# Swap by swap: designing a nanobody against hgdH

The target is (R)-2-hydroxyglutarate dehydrogenase (hgdH) from Acidaminococcus fermentans.

Target sequence: MKVLCYGVRDVELPIFEACNKEFGYDIKCVPDYLNTKETAEMAAGFDAVILRGNCFANKQNLDIYKKLGVKYILTRTAGTDHIDKEYAKELGFPMAFVPRYSPNAIAELAVTQAMMLLRHTAYTTSRTAKKNFKVDAFMFSKEVRNCTVGVVGLGRIGRVAAQIFHGMGATVIGEDVFEIKGIEDYCTQVSLDEVLEKSDIITIHAPYIKENGAVVTRDFLKKMKDGAILVNCARGQLVDTEAVIEAVESGKLGGYGCDVLDGEASVFGKDLEGQKLENPLFEKLVDLYPRVLITPHLGSYTDEAVKNMVEVSYQNLKDLAETGDCPNKIK

Starting nanobody, numbered sequentially along the chain: QLQLVESGGGLVQPGGSLRLSCAASGFTFSSYAMAWVRQPHGKGLEYIALISYSGSTTYYSDSVKGRFTISRDNAKNTLYLQMNSLKPEDTAMYYCARTIYVDSGKTYDYKGQGTQVTVSS

The two are predicted to dock like this:
């Protein structure tokens, strides 16, 4: 089975090779994304492709794949909107995706941002990078063992975040619309109002449901403790960005950390140093550093997350090739 | 045997109010998130409101936000929908639904028989 893997970074190559030992595919990894006729034609002589989110399996590229004899379309992403799923089914392509790959990767990044905000390490290290070693009152910190940490959303990622904060000695409370069993050793499930009222740190791990709109609204922020920390490493649409900016500027939020932004495609992945950002809300967020921390969608950019994306993609291909089905089949 | 029985529908003039009830039996009501959904004649189901298992958190679709209030009484195994400032476009069959969480969002694993709400002058 010959497999073309798009959008592979040099640091990821050893993981692709190591994961392949169990499967034995003839793999070719390229840094290019599926975005032109030329990059679609790279699949000549290949049986399967593994895509990323910046790959566009549109009608033109799917027609090329069909002509070239590509049989299987895999994506090492949880999102599938970059694939014209209806046209691909019309052409007879079986497709599969990776719905989950590392809850720990996402949870750890959220914990990291929370701790940087709590202990003022971005503020402090930005000053020492300029040879300023003076200690000031803004560096004074609350120890996390004296904090209540609120987890909004107690799915797989939220439970890992709760476990990590519990292991650090924090009091951990959490909210979910469902009663969550088996968390009693590390998290007390409470109402959203109790999370808002009691938490020194809130981390968001809820799904985005379009009909419900943002979870973090002006009302949400108003109910939080004065000076509390908020972190969002889930979905950008969960947070009213303008409301968060207002809350940081007023001091209602002591800090805000995020790995996602609503409309992030306009900035993430780009070198815009020295340029004014087109989105004025993003310009304001950047200007609030170090009270606002932005990582550019790095939650899954880890060894274990990439390993799981690749292993699941290889397994999906095996299942599709052997049985015509797999647990992660797209529709 | 799991049952969800809606009541409280009827004919009301625009600007009026109705209170819907849903009696639940055959499952541990207090462990489940519950929803109201509606189906206008000849159209698909429309999500309108959701309430958490304890009643502490609520969500509303944009079409009803500020006019409808979802609530529950776990001691009575009853779900409610207070509908105020009713409009003709609110005319629909209203269903009480038990929800479950799946990785891709929420879904309904059981829905009652419904109660008709008609908003007409």
């Amino acid at each position: 089975m010959k497999v073309l893997c798009y959008g592979v970074r040099d640091v990821e190559l050893p993981i692709f090779e190591a994961c392949n030992k169990e499967f034995g595919y003839d793999i070719k990894c390229v840094p290019d994304y599926l975005n032109t006729k030329e990059t679609a034609e790279m699949a000549a002589g290949f049986d399967a492709v593994i895509l990323r989110g910046n790959c566009f399996a549109n009608k033109q590229n799917l027609d090329i794949y069909k002509k070239l004899g590509v049989k299987y379309i895999l994506t090492r992403t949880a999102g599938t909107d970059h694939i014209d799923k209806e046209y691909a089914k019309e052409l007879g392509f079986p497709m599969a995706f990776v719905p989950r790959y590392s809850p720990n990767a996402i949870a750890e990044l959220a914990v990291t941002q929370a701790m940087m905000l709590l202990r003022h390490t971005a503020y402090t290290t930005s000053r020492t990078a300029k040879k300023n070693f003076k200690v000031d009152a803004f560096m004074f910190s609350k120890e996390v063992r004296n904090c209540t940490v609120g987890v909004v959303g107690l799915g797989r990622i939220g439970r890992v975040a709760a476990q990590i904060f519990h292991g650090m000695g924090a009091t951990v409370i959490g909210e979910d619309v469902f009663e969550i069993k088996g968390i009693e050793d590390y998290c007390t499930q409470v109402s959203l109002d109790e999370v808002l009222e009691k938490s020194d740190i809130i981390t968001i791990h809820a799904p985005y449901i379009k009909e419900n709109g943002a979870v973090v609204t002006r009302d949400f922020l108003k109910k939080m403790k004065d000076g509390a920390i908020l972190v969002n490493c889930a979905r950008g649409q969960l947070v009213d960005t303008e409301a968060v900016i207002e809350a940081v500027e007023s001091g209602k939020l002591g800090g805000y950390g995020c790995d996602v932004l609503d409309g992030e495609a306009s900035v993430f992945g780009k070198d815009l140093e020295g340029q004014k950002l087109e989105n004025p809300l993003f310009e304001k967020l950047v200007d609030l550093y170090p009270r606002v921390l932005i990582t550019p969608h790095l939650g899954s950019y880890t060894d274990e997350a990439v390993k799981n994306m690749v292993e699941v993609s290889y397994q999906n291909l095996k299942d599709l090739a052997e049985t015509g089905d797999c647990p992660n089949k797209i529709k | 045997q799991l049952q969800l029985v809606e009541s409280g529908g009827g004919l009301v003039q625009p600007g009026g109010s109705l209170r819907l009830s849903c009696a639940a039996s055959g499952f541990t009501f207090s462990s489940y998130a519950m929803a109201w959904v509606r189906q206008p004649h000849g159209k698909g189901l429309e999500y309108i409101a959701l309430i958490s298992y304890s009643g502490s958190t609520t969500y509303y679709s944009d079409s009803v936000k500020g006019r409808f209030t979802i609530s529950r009484d776990n001691a009575k195994n009853t779900l409610y929908l207070q509908m105020n400032s009713l409009k003709p476009e609110d005319t629909a069959m209203y269903y009480c639904a038990r929800t479950i969480y799946v990785d891709s969002g929420k879904t309904y694993d059981y829905k009652g028989q419904g109660t008709q709400v008609t908003v007409s002058s």

All structures and outcomes here are computed predictions rather than measurements, and real binding may differ.

## Round 1: Leu50→Thr, Thr99→Asp and Lys106→Arg

The binder's Leu50 borders its second binding loop, CDR2, while Thr99 and Lys106 lie in the third, CDR3. The starting design has no reliable placement on the target, so their contacts are unknown.

Q: In your view, are these swaps a predicted gain or loss for binding?

A: Seemingly neither. The variant fares just as poorly and still cannot be placed, so the starting sequence remains the working design.

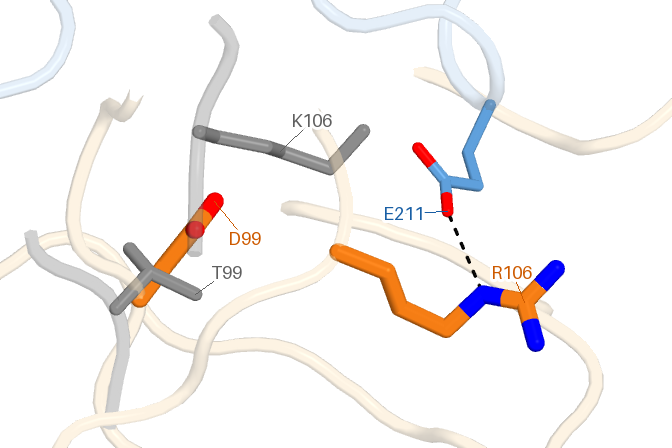
Lys106→Arg and Thr99→Asp near target Glu211, with the old binder laid onto the new pose, old side chains in gray, new ones in orange and the target in blue. In every panel, a dashed line is a polar contact in that particular model; the text counts only contacts that most of the models share.

## Round 2: Leu50→Thr and Thr99→Leu

These binder positions, neither with known partners, trade side chains, moving a hydrophobic leucine into CDR3.

Q: Is it correct to expect this variant to outperform the working design?

A: No; predicted performance is equally weak. No dependable interface emerges, and both swaps are set aside.

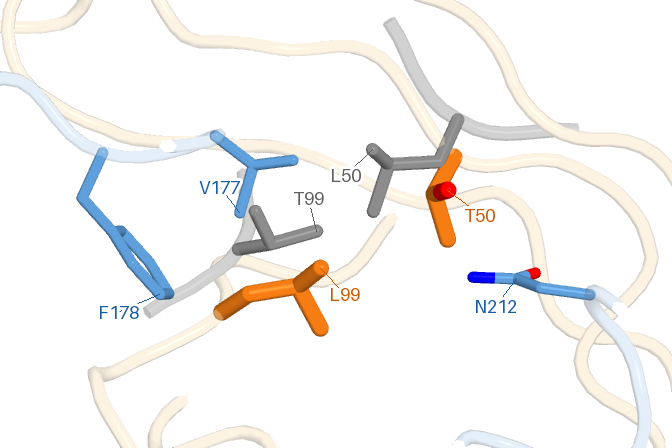
Thr99→Leu and Leu50→Thr with target Val177, Phe178 and Asn212.

## Round 3: Tyr32→Trp and Leu50→Thr

Threonine at binder position 50 now accompanies a larger ring at 32, in CDR1. Neither old residue has established contacts.

Q: Would you keep this variant or drop it?

A: Either way, predicted binding stays poor. Its position on the target remains uncertain, and the working design stands.

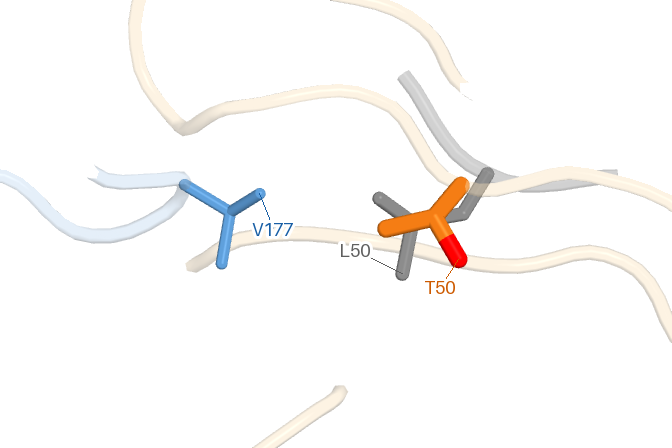
Leu50→Thr with target Val177.

## Round 4: Tyr59→Met and Asp103→Trp

The binder loses a ring just past CDR2 and exchanges a CDR3 charge for a bulky aromatic. What the old residues touch is unknown.

Q: Might this variant be expected to bind more poorly?

A: No; it should be similarly weak. There is no trustworthy interface to interpret, and neither swap is kept.

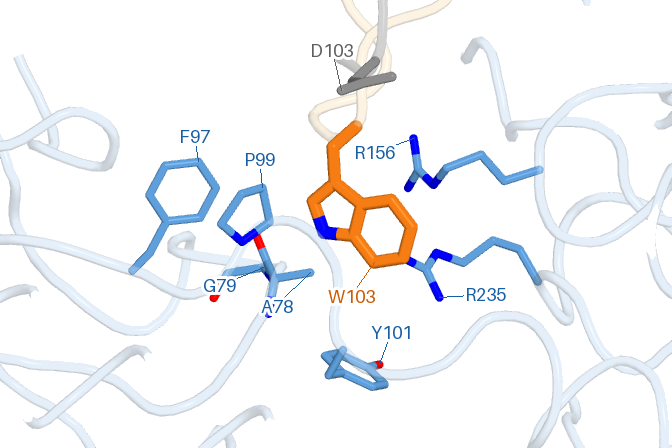
Asp103→Trp with target Ala78, Gly79, Phe97, Pro99, Tyr101, Arg156 and Arg235.

## Round 5: Leu50→Thr and Tyr101→Trp

The swap at binder position 50 comes with a larger aromatic in CDR3, again with no known contacts to lose.

Q: Is this variant predicted to bind worse?

A: No, about equally poorly. The bigger ring does not settle the binder into place, and the starting sequence stays.

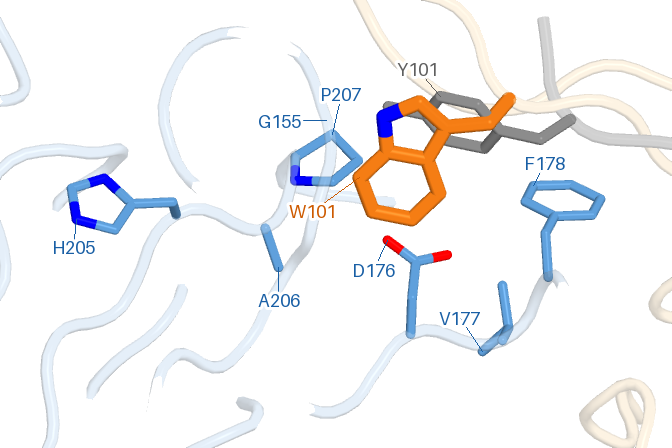
Tyr101→Trp with target Gly155, Asp176, Val177, Phe178 and Pro207 among its neighbours.

## Round 6: Leu50→Thr and Lys106→Tyr

Alongside Leu50→Thr, a flexible, charged lysine in the binder's CDR3 becomes aromatic. Neither old residue has a defined partner.

Q: True or false: these swaps are predicted to favor binding.

A: True, by a wide margin, and both enter the working design. Tyr106 rests against the target's Val177, Phe178, Pro207 and Ile209, while Thr50 only grazes target Asn212.

That hydrophobic patch plausibly suits a ring better than charged lysine or arginine. Thr50 rescues none of the earlier variants, which points toward Tyr106, although the tyrosine is not tested alone.

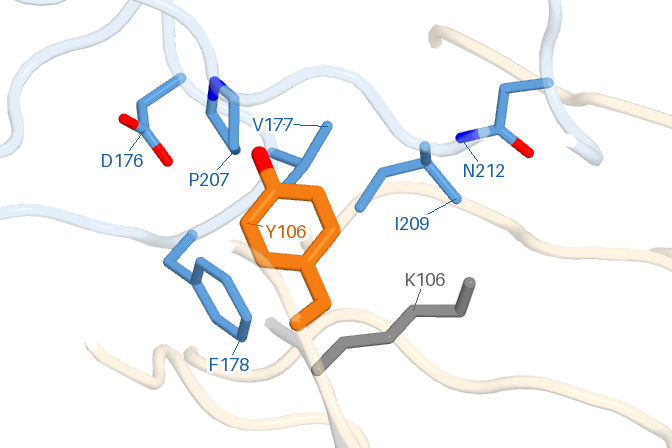
Lys106→Tyr with target Asp176, Val177, Phe178, Pro207, Ile209 and Asn212.

## Round 7: Ser61→Arg and Tyr106→Leu

The binder's Ser61, beyond CDR2, has no lasting target contact. Its Tyr106 covers the hydrophobic patch.

Q: Would you call this pair a predicted gain or loss for binding?

A: Seemingly a loss, so it is discarded. The binder can no longer be placed reliably. Leucine may cover the patch less well than tyrosine here, but the new arginine could also be responsible.

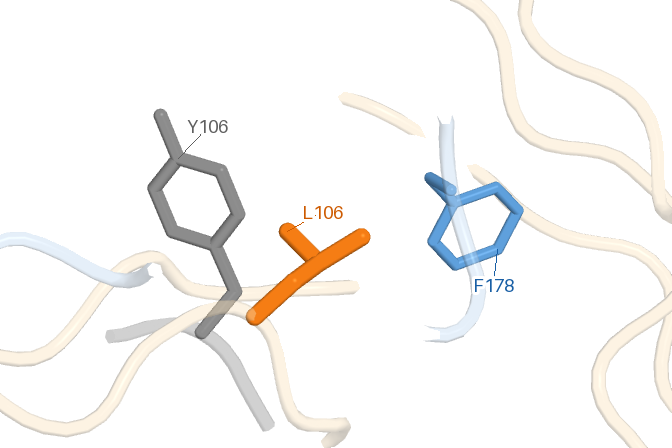
Tyr106→Leu near target Phe178, with the old binder laid onto the new pose.

## Round 8: Tyr101→Phe

The binder's Tyr101 hydrogen-bonds to target Asp176 and lies against both that residue and Phe178. Phenylalanine removes only its hydroxyl.

Q: Is it correct to expect this variant to outperform the working design?

A: No; it is predicted to underperform badly, so Tyr101 stays. The binder's placement becomes uncertain again. Since this swap comes alone, it suggests that target Asp176 needs a polar partner, which a bare ring cannot supply.

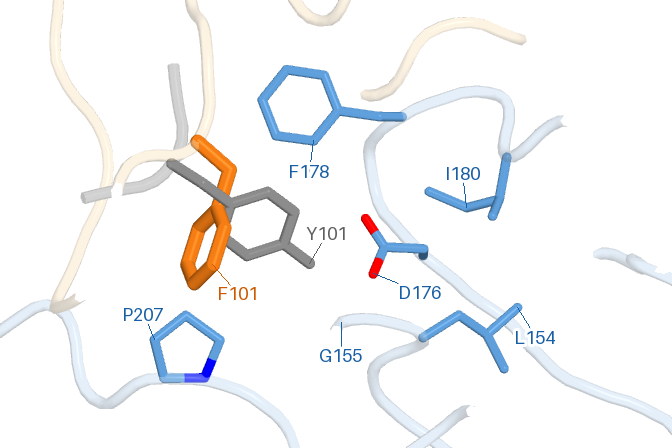
Tyr101→Phe with target Leu154, Gly155, Asp176, Phe178, Ile180 and Pro207.

## Round 9: Thr57→Arg, Tyr59→Phe and Tyr106→Ile

The binder's Thr57, in CDR2, just brushes target Glu175 and Leu192. Tyr59 leans on target Asn212, and Tyr106 spans the hydrophobic patch.

Q: Would you keep this variant or drop it?

A: Keep it; predicted binding improves greatly, and it becomes the working design. Arg57 forms a salt bridge with target Glu175 and lies along Leu192, while Phe59 still meets target Asn212. Ile106 touches only Phe178 and Ile209 of the patch, and binder Asp103 leaves target Phe97.

Arginine's reach and positive charge offer the likeliest explanation, but the swaps arrive together and share the credit.

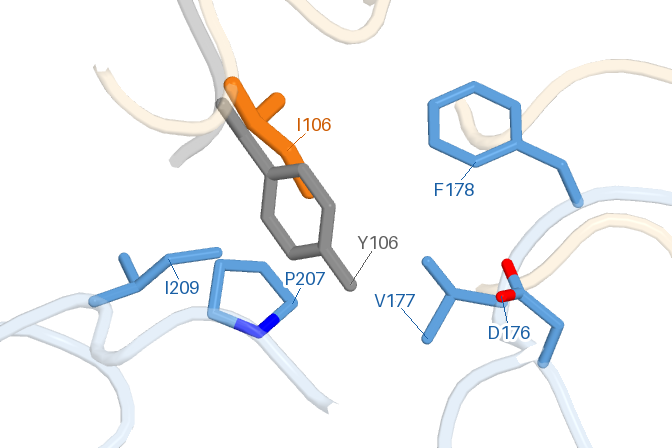
Tyr106→Ile with target Asp176, Val177, Phe178, Pro207 and Ile209.

## Round 10: Val102→Glu and Ile106→Leu

In the binder's CDR3, Val102 has no consistent partner, and Ile106 meets target Phe178 and Ile209.

Q: Might this variant be expected to bind more poorly?

A: Yes, poorer binding is expected, and it is dropped. Leu106 touches the same residues and Glu102 finds no stable partner, so the contacts do not explain the loss.

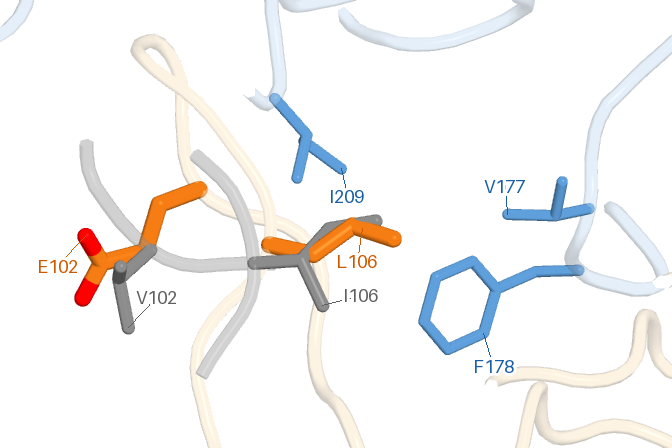
Ile106→Leu and Val102→Glu with target Val177, Phe178 and Ile209.

## Round 11: Lys87→Arg and Met93→Val

Both residues belong to the binder's framework and make no sustained contact with the target.

Q: Is this variant predicted to bind worse?

A: No, about equally. The replacements also stay off the interface, which probably accounts for the tie. The working design is unchanged.

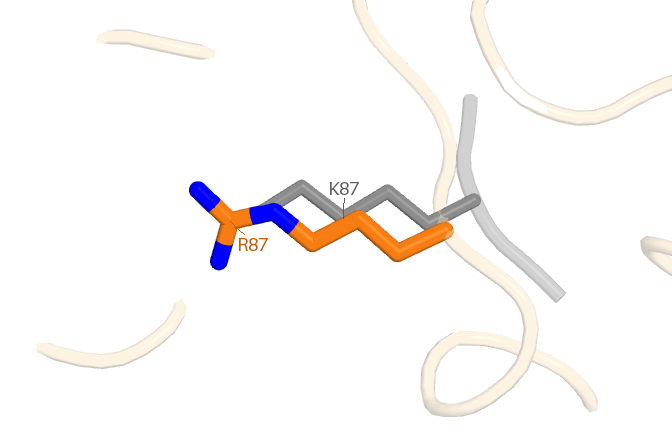
Lys87→Arg, with no target residue close enough to draw.

## Round 12: Tyr101→Arg and Ile106→Trp

The binder's Tyr101 hydrogen-bonds to target Asp176 and nestles against it, Phe178 and Pro207. Ile106 contacts target Phe178 and Ile209.

Q: True or false: these swaps are predicted to favor binding.

A: False; they are predicted to disfavor it slightly and are not adopted. Arg101 makes a salt bridge with target Asp176 and keeps Phe178, but loses Pro207. Trp106 adds target Val177, while binder Tyr32 parts from target Phe178. The lost packing may just outweigh the gains, though neither swap is isolated.

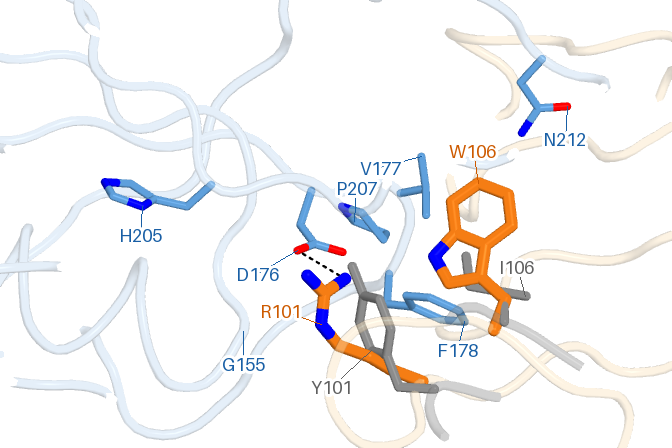
Tyr101→Arg and Ile106→Trp with target Gly155, Asp176, Val177, Phe178, His205, Pro207 and Asn212.

## Round 13: Arg57→Thr, Phe59→Tyr and Ile106→Trp

The binder's Arg57 pairs with target Glu175 and touches Leu192. Phe59 meets target Asn212, and Ile106 sits against target Phe178 and Ile209.

Q: In your view, is this variant a predicted gain or loss for binding?

A: Seemingly a large loss, so the working design stands. Thr57 scarcely reaches target Glu175 and Leu192, Tyr59 retains target Asn212, and Trp106 adds target Val177. Binder Asp103 regains target Phe97, while binder Tyr32 loses target Phe178.

Trp106 accompanies only a slight decline in round 12, so the missing salt bridge at 57 is the leading suspect, though position 59 may contribute.

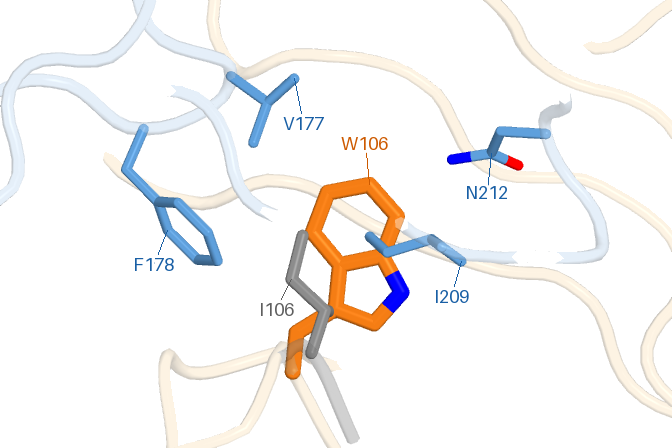
Ile106→Trp with target Val177, Phe178, Ile209 and Asn212.

## Round 14: Thr50→Met, Phe59→Trp and Tyr101→Arg

The binder's Thr50 now has no regular partner, and Phe59 touches target Asn212. Tyr101 hydrogen-bonds to target Asp176 and contacts Phe178 and Pro207.

Q: Is it correct to expect this variant to outperform the working design?

A: Yes; it is predicted to bind better, and all three swaps carry forward. Met50 and Trp59 both reach target Val177, with Trp59 still against Asn212. Arg101 forms a salt bridge with target Asp176 and touches Gly155 and Phe178.

Because Arg101 also appears in a slightly weaker variant, the added hydrophobic cover on target Val177 is a plausible, unproven source of the gain.

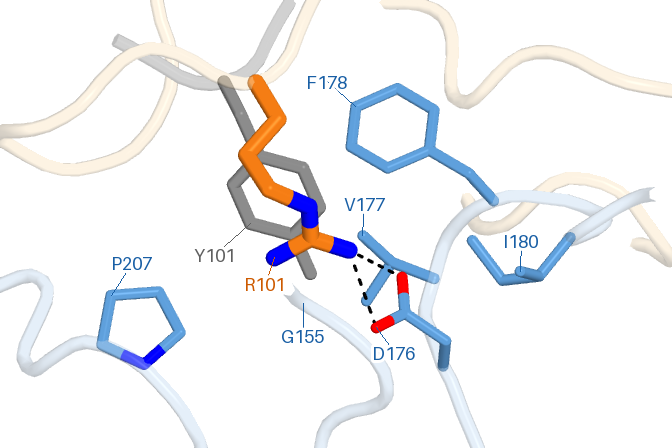
Tyr101→Arg with target Gly155, Asp176, Val177, Phe178, Ile180 and Pro207.

## Round 15: Val5→Gln and Lys111→Arg

These binder framework residues sit near the N-terminus and just after CDR3. Neither holds a target contact.

Q: Would you keep this variant or drop it?

A: Either way; predicted binding hardly shifts, and the working design stays. Neither new side chain engages the target. Binder Tyr53 loses touch with target Gln189, apparently at little cost.

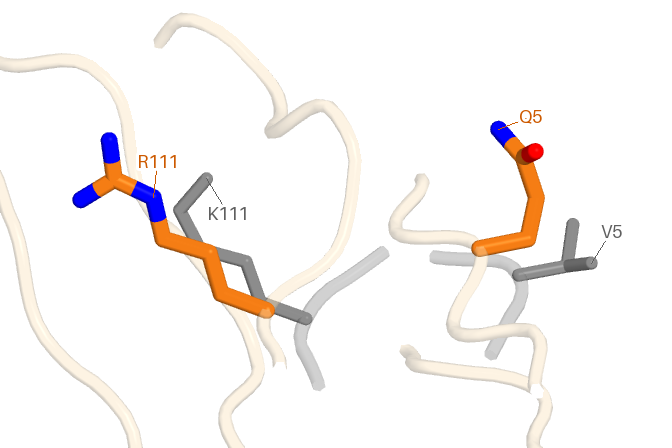
Val5→Gln and Lys111→Arg, with no target residue close enough to draw.

## What this target wants from a binder

The best design comes from round 14 and carries Leu50→Met, Thr57→Arg, Tyr59→Trp, Tyr101→Arg and Lys106→Ile. It is predicted to bind far better than the start, with a confidently modelled interface.

Final sequence: QLQLVESGGGLVQPGGSLRLSCAASGFTFSSYAMAWVRQPHGKGLEYIAMISYSGSRTWYSDSVKGRFTISRDNAKNTLYLQMNSLKPEDTAMYYCARTIRVDSGITYDYKGQGTQVTVSS

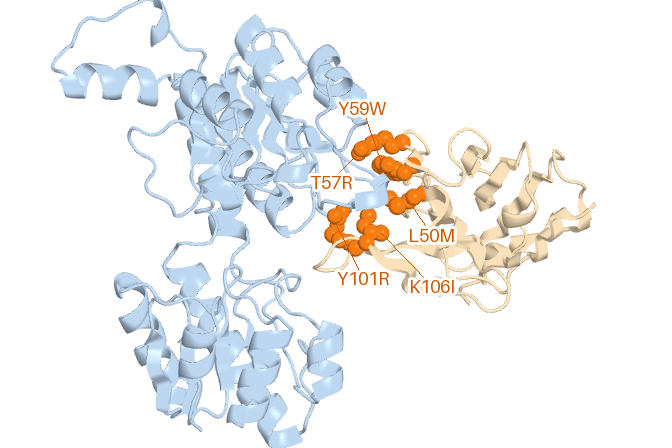
The whole final complex, with the target pale blue, the binder pale orange and side chains that differ from the start as orange spheres.

The predictions favor hydrophobic cover around the target's Val177 and Phe178. The binder's Met50 and Trp59 meet the valine, its Ala33 and Tyr53 touch both residues, and its Ile106 spans target Phe178 and Ile209. Backbone hydrogen bonds join binder Ser31 to target Glu179 and binder Tyr53 to target Val177, while binder Tyr47 hydrogen-bonds to target Asn212.

Around that core, they favor complementary charges: binder Arg57 with target Glu175, binder Arg101 with target Asp176, and binder Asp103 with target Arg100 and Arg156. Tyrosine also serves at binder position 101, where a hydrogen-bond donor seems to be the requirement.

The clearest thing to avoid, by these predictions, is phenylalanine at 101. Less certain, because they come with other swaps, are threonine at 57, glutamate at 102, and leucine or tryptophan at 106. No design with a charged residue at 106 is placed reliably, and the framework swaps at 5, 87, 93 and 111 bring no predicted benefit.